Scientist: The starting design is a nanobody against a DUF1902 domain-containing protein from Micromonosporaceae, both numbered sequentially along the chain.

Target: MSRAYRVIVTREDDAWLADVPDLPGTQTFARNLPSLDANVREAIALTEDLPEGAEVDLAISYEYRTGDA

Starting nanobody: QVQLQESGGGLVQAGGSLRLSCAASGRTSKILTVGWFRQAPGKEREFVATIYLRAGNTYYTDSVKGRFTISRDNAKNTVYLQMNSLKPDDTAVYYCAAQEPGSGIPSSEEAYAYWGQGTQVTVSS

Predicted structure:
């Protein structure tokens, strides 16, 4: 079983923003949600020193919030 | 350590095009994004565009959307900024920068640990 990462998603202007609370400072953005998912997986994998390609197997729990910071 | 070298700057007339290159060397395996920033005389440095190196996804500041395209060639460890429909307001020193994960949002210059020396782009009317 892969570890589950909590990812908090907000909408700001023309972008989706993601923050990974368990990995402080790990923030990403994208114009659409499929791209955001890919960017988040890449950021987590690099942070955890996972081999190239391992990011597709990460377990992620997305939490969507309003655009209020 | 990562070293970045920009190239491709120069003088161009309004409406013209230039392509900037950012060649990376050193320990590049931990780099999440490569981005471009620019600084016009008397102004603060501002974000232009960024690209995620593995996924290839891009993000642009509003003033360049539709005119600039950021891309990468991972085999050459090089990122490009294609600048079309250039305006005098695009005149600036352009810097490429590289971000490791865990350093903040890729549109913020504080998120970038490695910087090139800059290349001048001058757009004449």
């Amino acid at each position: 079983m892969s570890r589950a990462y909590r990812v908090i998603v907000t909408r700001e202007d023309d972008a989706w923003l993601a923050d990974v609370p368990d990995l402080p400072g790990t923030q990403t953005f994208a114009r659409n949600l499929p791209s955001l998912d890919a960017n988040v997986r890449e950021a987590i994998a690099l942070t955890e020193d996972l081999p190239e390609g391992a990011e597709v197997d990460l377990a992620i729990s997305y939490e969507y919030r309003t655009g209020d910071a | 350590q990562v070293q970045l070298q920009e190239s491709g700057g120069g003088l161009v007339q309004a409406g013209g095009s230039l392509r900037l290159s950012c060649a990376a060397s050193g320990r590049t395996s931990k780099i999440l994004t490569v981005g471009w920033f620019r600084q016009a005389p008397g102004k603060e440095r501002e974000f232009v565009a960024t690209i995620y190196l593995r996924a290839g996804n891009t993000y642009y500041t509003d003033s360049v959307k539709g005119r600039f395209t950021i891309s990468r060639d991972n085999a050459k460890n090089t990122v490009y900024l294609q600048m079309n429909s250039l305006k005098p307001d695009d005149t600036a020193v352009y810097y490429c920068a590289a971000q490791e994960p865990g350093s903040g949002i890729p549109s913020s210059e504080e998120a970038y640990a490695y910087w090139g020396q800059g290349t001048q782009v001058t757009v004449s009317s």

How does it sit?

Colleague: CDR1 and CDR2 meet the target helix bearing Asn39, Glu42 and Leu46. CDR2 and CDR3 cover the target's strand residue Phe29, and the CDR3 backbone hydrogen-bonds to target Gly25. Every structure and binding outcome here is computed, with nothing measured.

Scientist: Binder Leu32 in CDR1 rests on target Glu42, Ala43 and Leu46. Arg54 in CDR2 lies against target Glu42, Leu46 and Glu52 and forms a salt bridge with Glu55. Does p.Leu32Ile+p.Arg54Phe do anything to predicted binding?

Colleague: Yes, it weakens it. The design has no reliable pose, so its contacts are unknown and neither swap can be singled out.

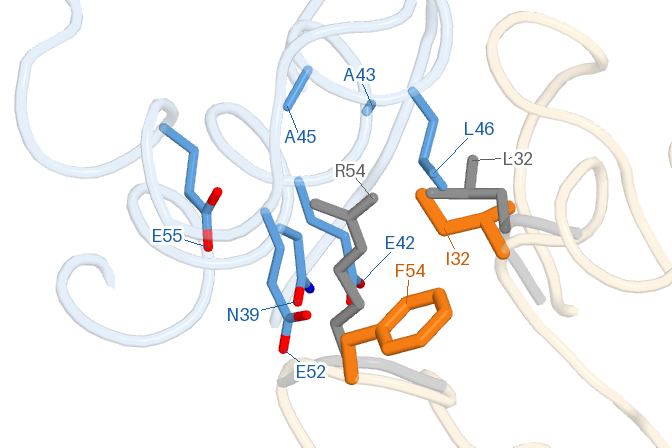
Binder swaps p.Leu32Ile+p.Arg54Phe near target Glu42, Leu46 and Glu55, with old side chains gray, new ones orange and target residues blue. Only one of the repeated predictions is pictured each time, with dashes for its possible hydrogen bonds; a bond that most other predictions lack is treated as absent in the text.

Scientist: Binder Gly102 in CDR3 grazes target Pro24, Gly25 and Thr26. Is p.Gly102Ser a predicted improvement on the incumbent, the best design so far?

Colleague: No, roughly equal. Serine hydrogen-bonds to target Thr26 and Thr47, but those bonds may only replace ones to water.

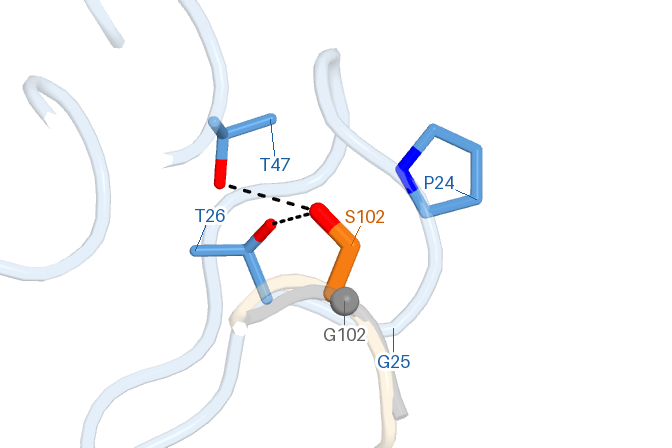
Swap p.Gly102Ser beside target Thr26 and Thr47.

Scientist: Back to binder Leu32, on the target helix. Tighter or looser predicted binding after p.Leu32Asn?

Colleague: Much looser, with no dependable pose. A polar amide is probably a poor cover for the nonpolar target Ala43 and Leu46.

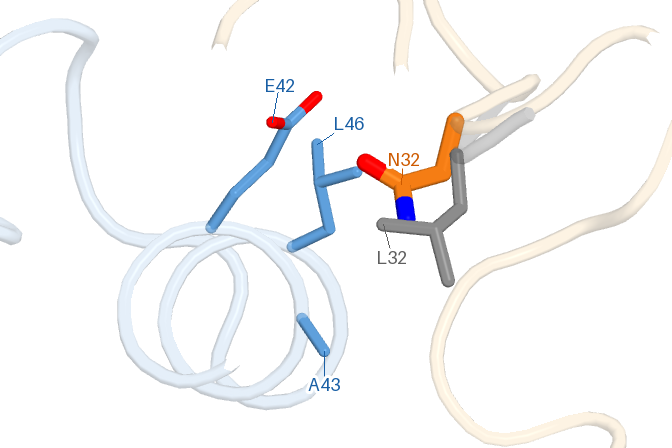
Swap p.Leu32Asn, laid onto the incumbent's pose, with target Glu42, Ala43 and Leu46.

Scientist: Binder Arg54 pairs with target Glu55. Does p.Arg54Trp leave predicted affinity intact?

Colleague: No, it actually increases, and this becomes the incumbent. Tryptophan keeps the backbone hydrogen bond to target Glu42 and spreads across Glu42, Ala45, Leu46, Pro51, Glu52 and Glu55. That broad coverage seems to outweigh the lost salt bridge.

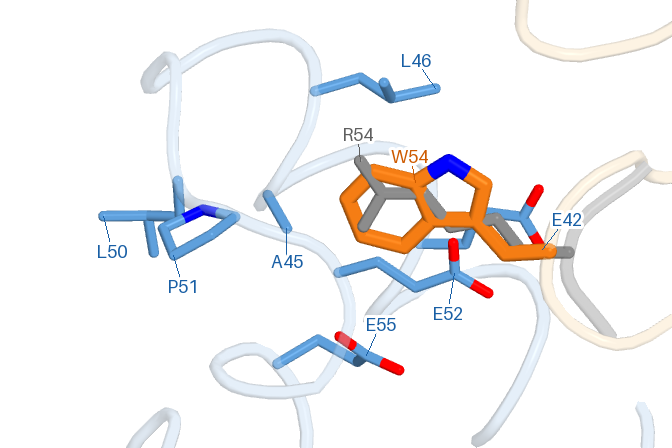
Swap p.Arg54Trp with target Glu42, Ala45, Leu46, Pro51 and Glu55.

Scientist: Binder Leu53 in CDR2 hydrogen-bonds to target Glu42 through its backbone. Does p.Leu53Asn do anything to modelled binding?

Colleague: Yes, it strengthens it greatly and is carried forward. The backbone bond stays, while binder Tyr52 gains a hydrogen bond to target Thr28 and binder Tyr59 gains packing on target Ala15 and Ala30. Asparagine's own contacts don't explain the gain; perhaps it settles the loop.

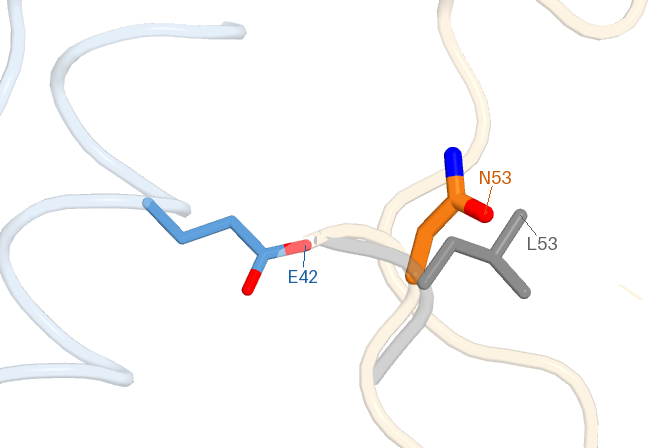
Swap p.Leu53Asn beside target Glu42.

Scientist: Binder Trp54 spans the patch around target Ala45 and Pro51, and Pro101 in CDR3 rests on target Leu46 and Thr47. Is p.Trp54Arg+p.Pro101Gly expected to improve on the incumbent?

Colleague: No, it's a big step backward. Arginine regains the salt bridge but leaves target Ala45 and Pro51, and glycine only brushes Leu46 and Thr47. Both reduce packing, so either could contribute.

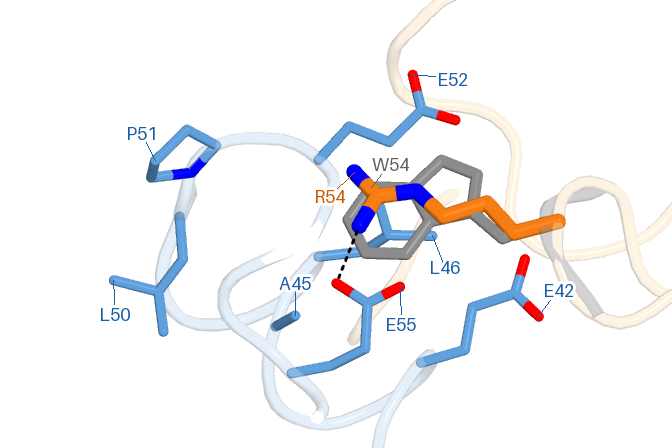
Swap p.Trp54Arg with target Ala45, Leu46, Pro51 and Glu55.

Scientist: Binder Tyr52 in CDR2 lies against target Thr28, Asn39 and Glu42, hydrogen-bonding to Thr28 and the Phe29 backbone. Binder Gly102 hardly touches the target. Tighter or looser after p.Tyr52Phe+p.Gly102Ala?

Colleague: Tighter, the prediction says, so both swaps join the incumbent. Phenylalanine gives up those hydrogen bonds and packs on target Phe29, Asn39 and Glu42, while alanine still makes little contact. Binder Pro106 also gains packing on target Thr28, and binder Lys65 regains its salt bridge to target Asp14. This design alone can't divide the credit.

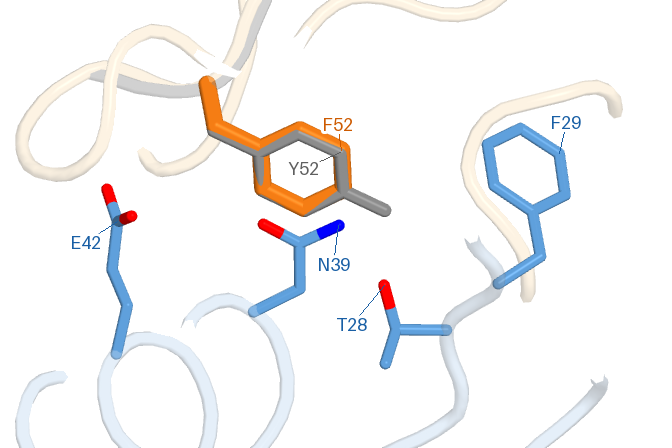
Swap p.Tyr52Phe among target Thr28, Phe29, Asn39 and Glu42.

Scientist: Binder Ala102 skims target Pro24, Gly25, Thr26 and Thr47. Does p.Ala102Tyr leave computed affinity intact?

Colleague: No, it drops. Tyrosine does pack on target Thr47, but its bulk may sit awkwardly in this part of CDR3.

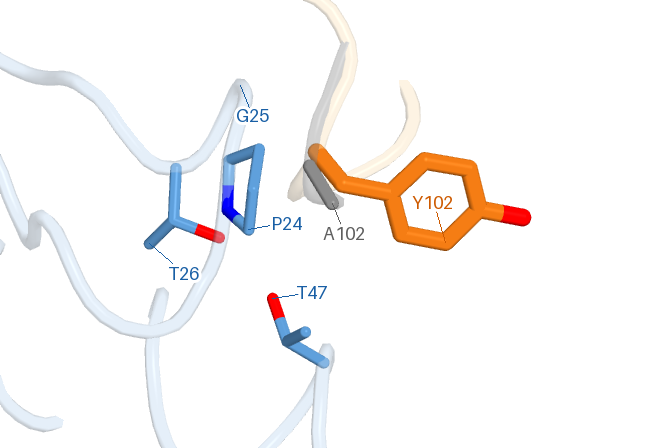
Swap p.Ala102Tyr near target Pro24, Gly25, Thr26 and Thr47.

Scientist: Binder Phe52 contacts target Phe29, Asn39 and Glu42. Does p.Phe52Tyr do anything to predicted binding?

Colleague: Not really, it's neutral, and phenylalanine stays. Tyrosine trades packing on target Phe29 for packing and a hydrogen bond at Thr28. Since either ring serves, the earlier paired gain probably owes more to binder Ala102, which might stiffen the loop.

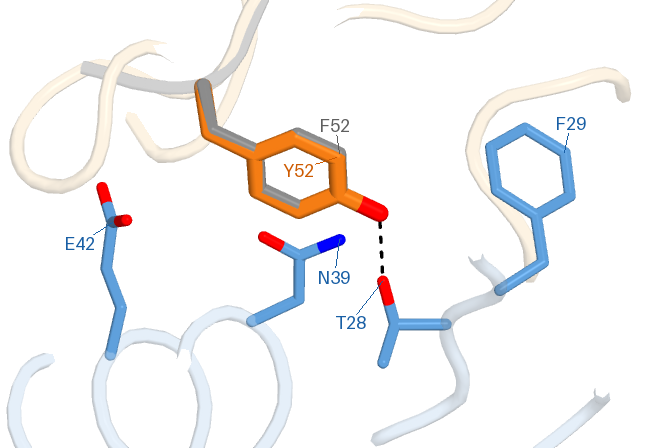
Swap p.Phe52Tyr among target Thr28, Phe29, Asn39 and Glu42.

Scientist: Binder Pro101 sits on target Leu46 and Thr47, and binder Gly104 bonds backbone to backbone with target Gly25. Is p.Pro101Ala+p.Gly104Ser a predicted improvement?

Colleague: No, a large step backward. Alanine keeps only target Leu46, and serine loses the Gly25 bond. Binder Thr50 and Phe52 also come off target Phe29, and binder Tyr59 off target Ala15. Proline's rigidity or glycine's freedom to turn may be shaping CDR3, but this pair can't tell us which.

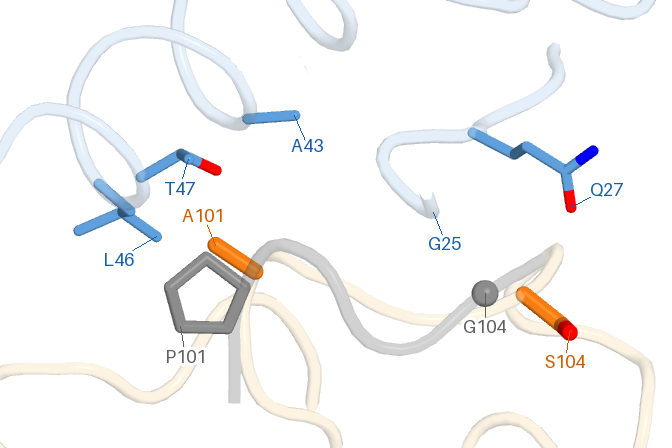
Swaps p.Pro101Ala+p.Gly104Ser with target Gly25, Gln27, Leu46 and Thr47.

Scientist: Binder Ile31 in CDR1 just brushes target Leu46. Tighter or looser predicted binding after p.Ile31Phe?

Colleague: Neither, really. The ring is just as peripheral, which probably explains it, and binder Asn57 loses packing on target Ser35 at no evident cost.

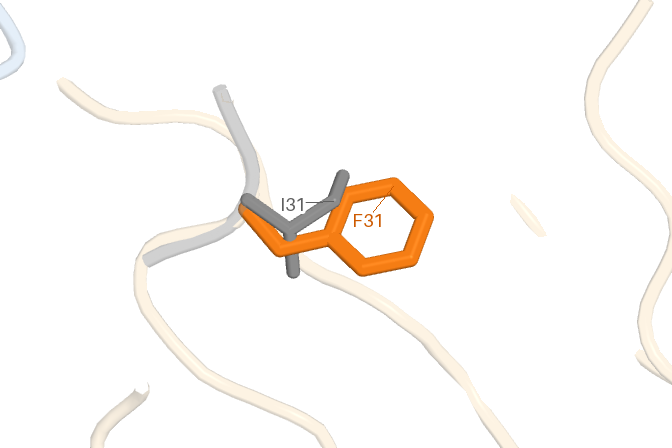
Swap p.Ile31Phe, with no target residue near enough to draw.

Scientist: Binder Tyr59 in CDR2 covers target Ala15, Phe29, Ala30 and Arg31. Does p.Tyr59Trp leave expected affinity intact?

Colleague: Yes, it's intact, and tyrosine stays. Tryptophan covers the same residues, though binder Phe52 loses touch with target Phe29. The larger ring apparently adds nothing useful.

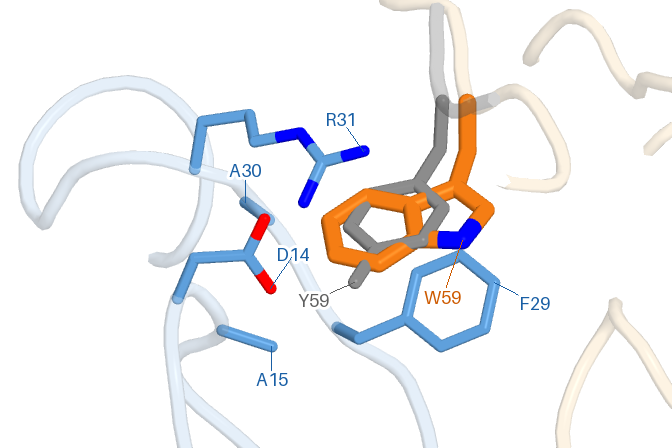
Swap p.Tyr59Trp with target Ala15, Phe29, Ala30 and Arg31.

Scientist: Binder Trp54 reaches from target Glu42 across to Pro51 and Glu55. Does p.Trp54Asn do anything to modelled binding?

Colleague: Yes, it weakens it sharply. Asparagine contacts only target Glu42, and seems too short to cover the patch. Binder Asn53 also loses its bond to Glu42, and binder Phe52 shifts from target Phe29 and Glu42 toward Thr28.

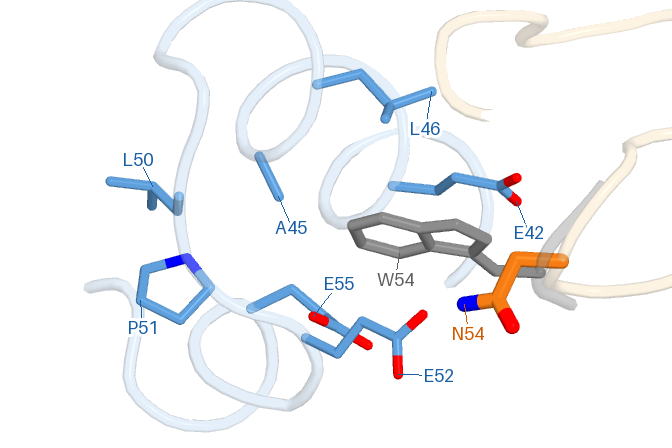
Swap p.Trp54Asn with target Glu42, Ala45, Leu46 and Pro51.

Scientist: Binder Lys30 in CDR1 forms a salt bridge with target Asp49, and binder Phe52 lies between target Phe29 and the helix. Is p.Lys30Tyr+p.Phe52Thr predicted to beat the incumbent?

Colleague: No, it falls far behind. Tyrosine finds no stable contact, and threonine offers a hydrogen bond to target Glu42 in place of the ring's packing. Losing the charge pair, the ring or both could be responsible.

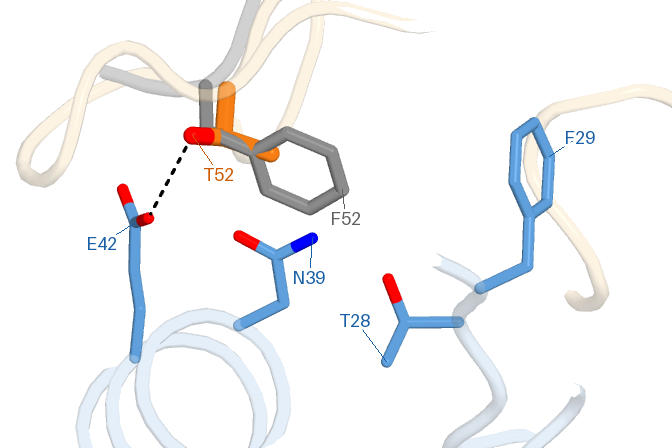
Swap p.Phe52Thr among target Thr28, Phe29, Asn39 and Glu42.

Scientist: Binder Trp54 covers target Ala45 and Pro51, while binder Ala102 sits lightly by target Thr26. Tighter or looser after p.Trp54Arg+p.Ala102Gly?

Colleague: Far looser, as modelled. Arginine bonds to target Glu55 and the Leu50 backbone but uncovers Ala45 and Pro51, and glycine makes little contact. Binder Phe52 and Pro101 lose packing too. Both swaps undo parts of earlier gains, so they may share the cost.

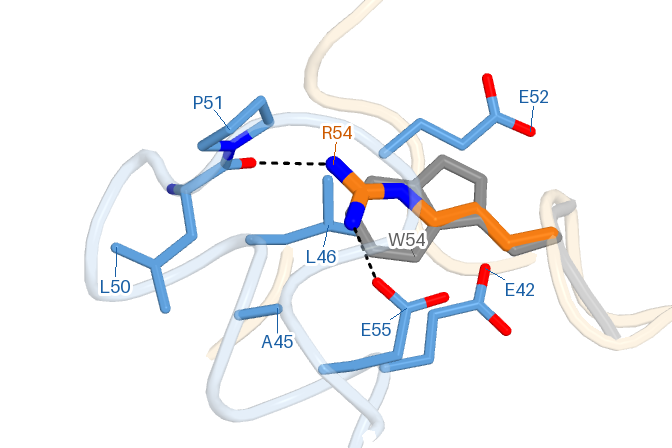
Swap p.Trp54Arg with target Ala45, Leu50, Pro51 and Glu55.

Scientist: Binder Tyr59 lies over target Ala15 and Phe29 through Arg31. Does p.Tyr59Arg leave predicted affinity intact?

Colleague: No, it drops. Arginine keeps only target Phe29. A flexible chain probably covers this surface less well than either ring, and its charge may be unwelcome near target Arg31.

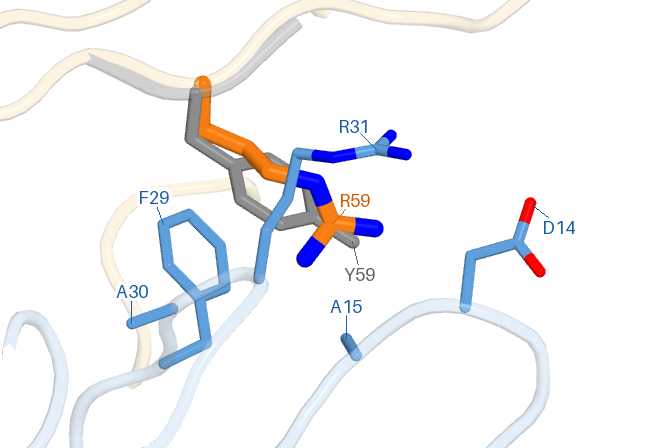
Swap p.Tyr59Arg with target Asp14, Ala15, Phe29 and Arg31.

Scientist: Binder Trp54 touches both the target helix and the loop at Pro51. Does p.Trp54Phe do anything to computed binding?

Colleague: Yes, it weakens it greatly. Phenylalanine holds target Glu42 and Leu46 but misses Ala45, Pro51, Glu52 and Glu55. Being aromatic seems insufficient without tryptophan's reach.

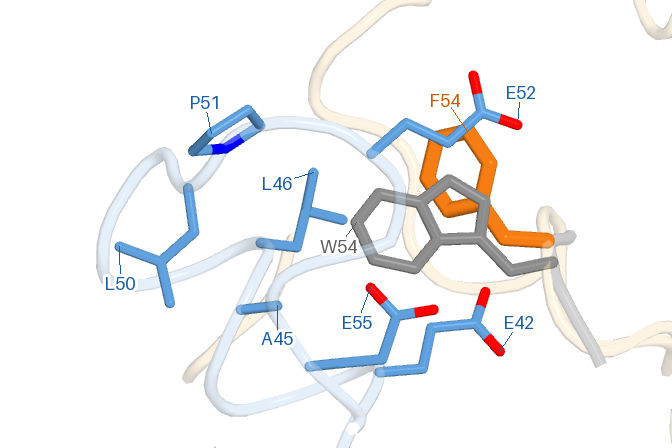
Swap p.Trp54Phe with target Glu42, Ala45, Leu46, Pro51 and Glu52.

Scientist: Which design comes out best overall?

Colleague: The one carrying p.Tyr52Phe+p.Leu53Asn+p.Arg54Trp+p.Gly102Ala. It is predicted to bind far better than the start, with a confidently modelled interface.

Final nanobody: QVQLQESGGGLVQAGGSLRLSCAASGRTSKILTVGWFRQAPGKEREFVATIFNWAGNTYYTDSVKGRFTISRDNAKNTVYLQMNSLKPDDTAVYYCAAQEPASGIPSSEEAYAYWGQGTQVTVSS

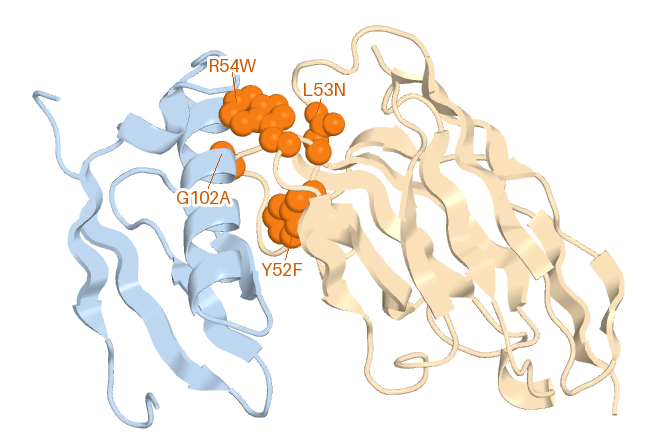
The final complex, with the target pale blue, the binder pale orange and side chains that differ from the start as orange spheres.

Scientist: So what does this target want from a binder?

Colleague: The predictions favor broad packing on the target helix around Leu46 and the strand around Phe29. On the binder, that means tryptophan at 54, leucine at 32, phenylalanine or tyrosine at 52, and tyrosine or tryptophan at 59. They also favor asparagine at 53 and probably alanine at 102, perhaps for loop shape, with the CDR2 backbone bonded to target Glu42 and the CDR3 backbone to target Gly25. Binder Lys30, Pro101 and Gly104 look worth keeping, though each was changed only alongside another swap.

They disfavor arginine, asparagine or phenylalanine in place of binder Trp54, asparagine at 32, arginine at 59 and a bulky ring at 102. Here an added hydrogen bond or salt bridge is not expected to make up for lost packing.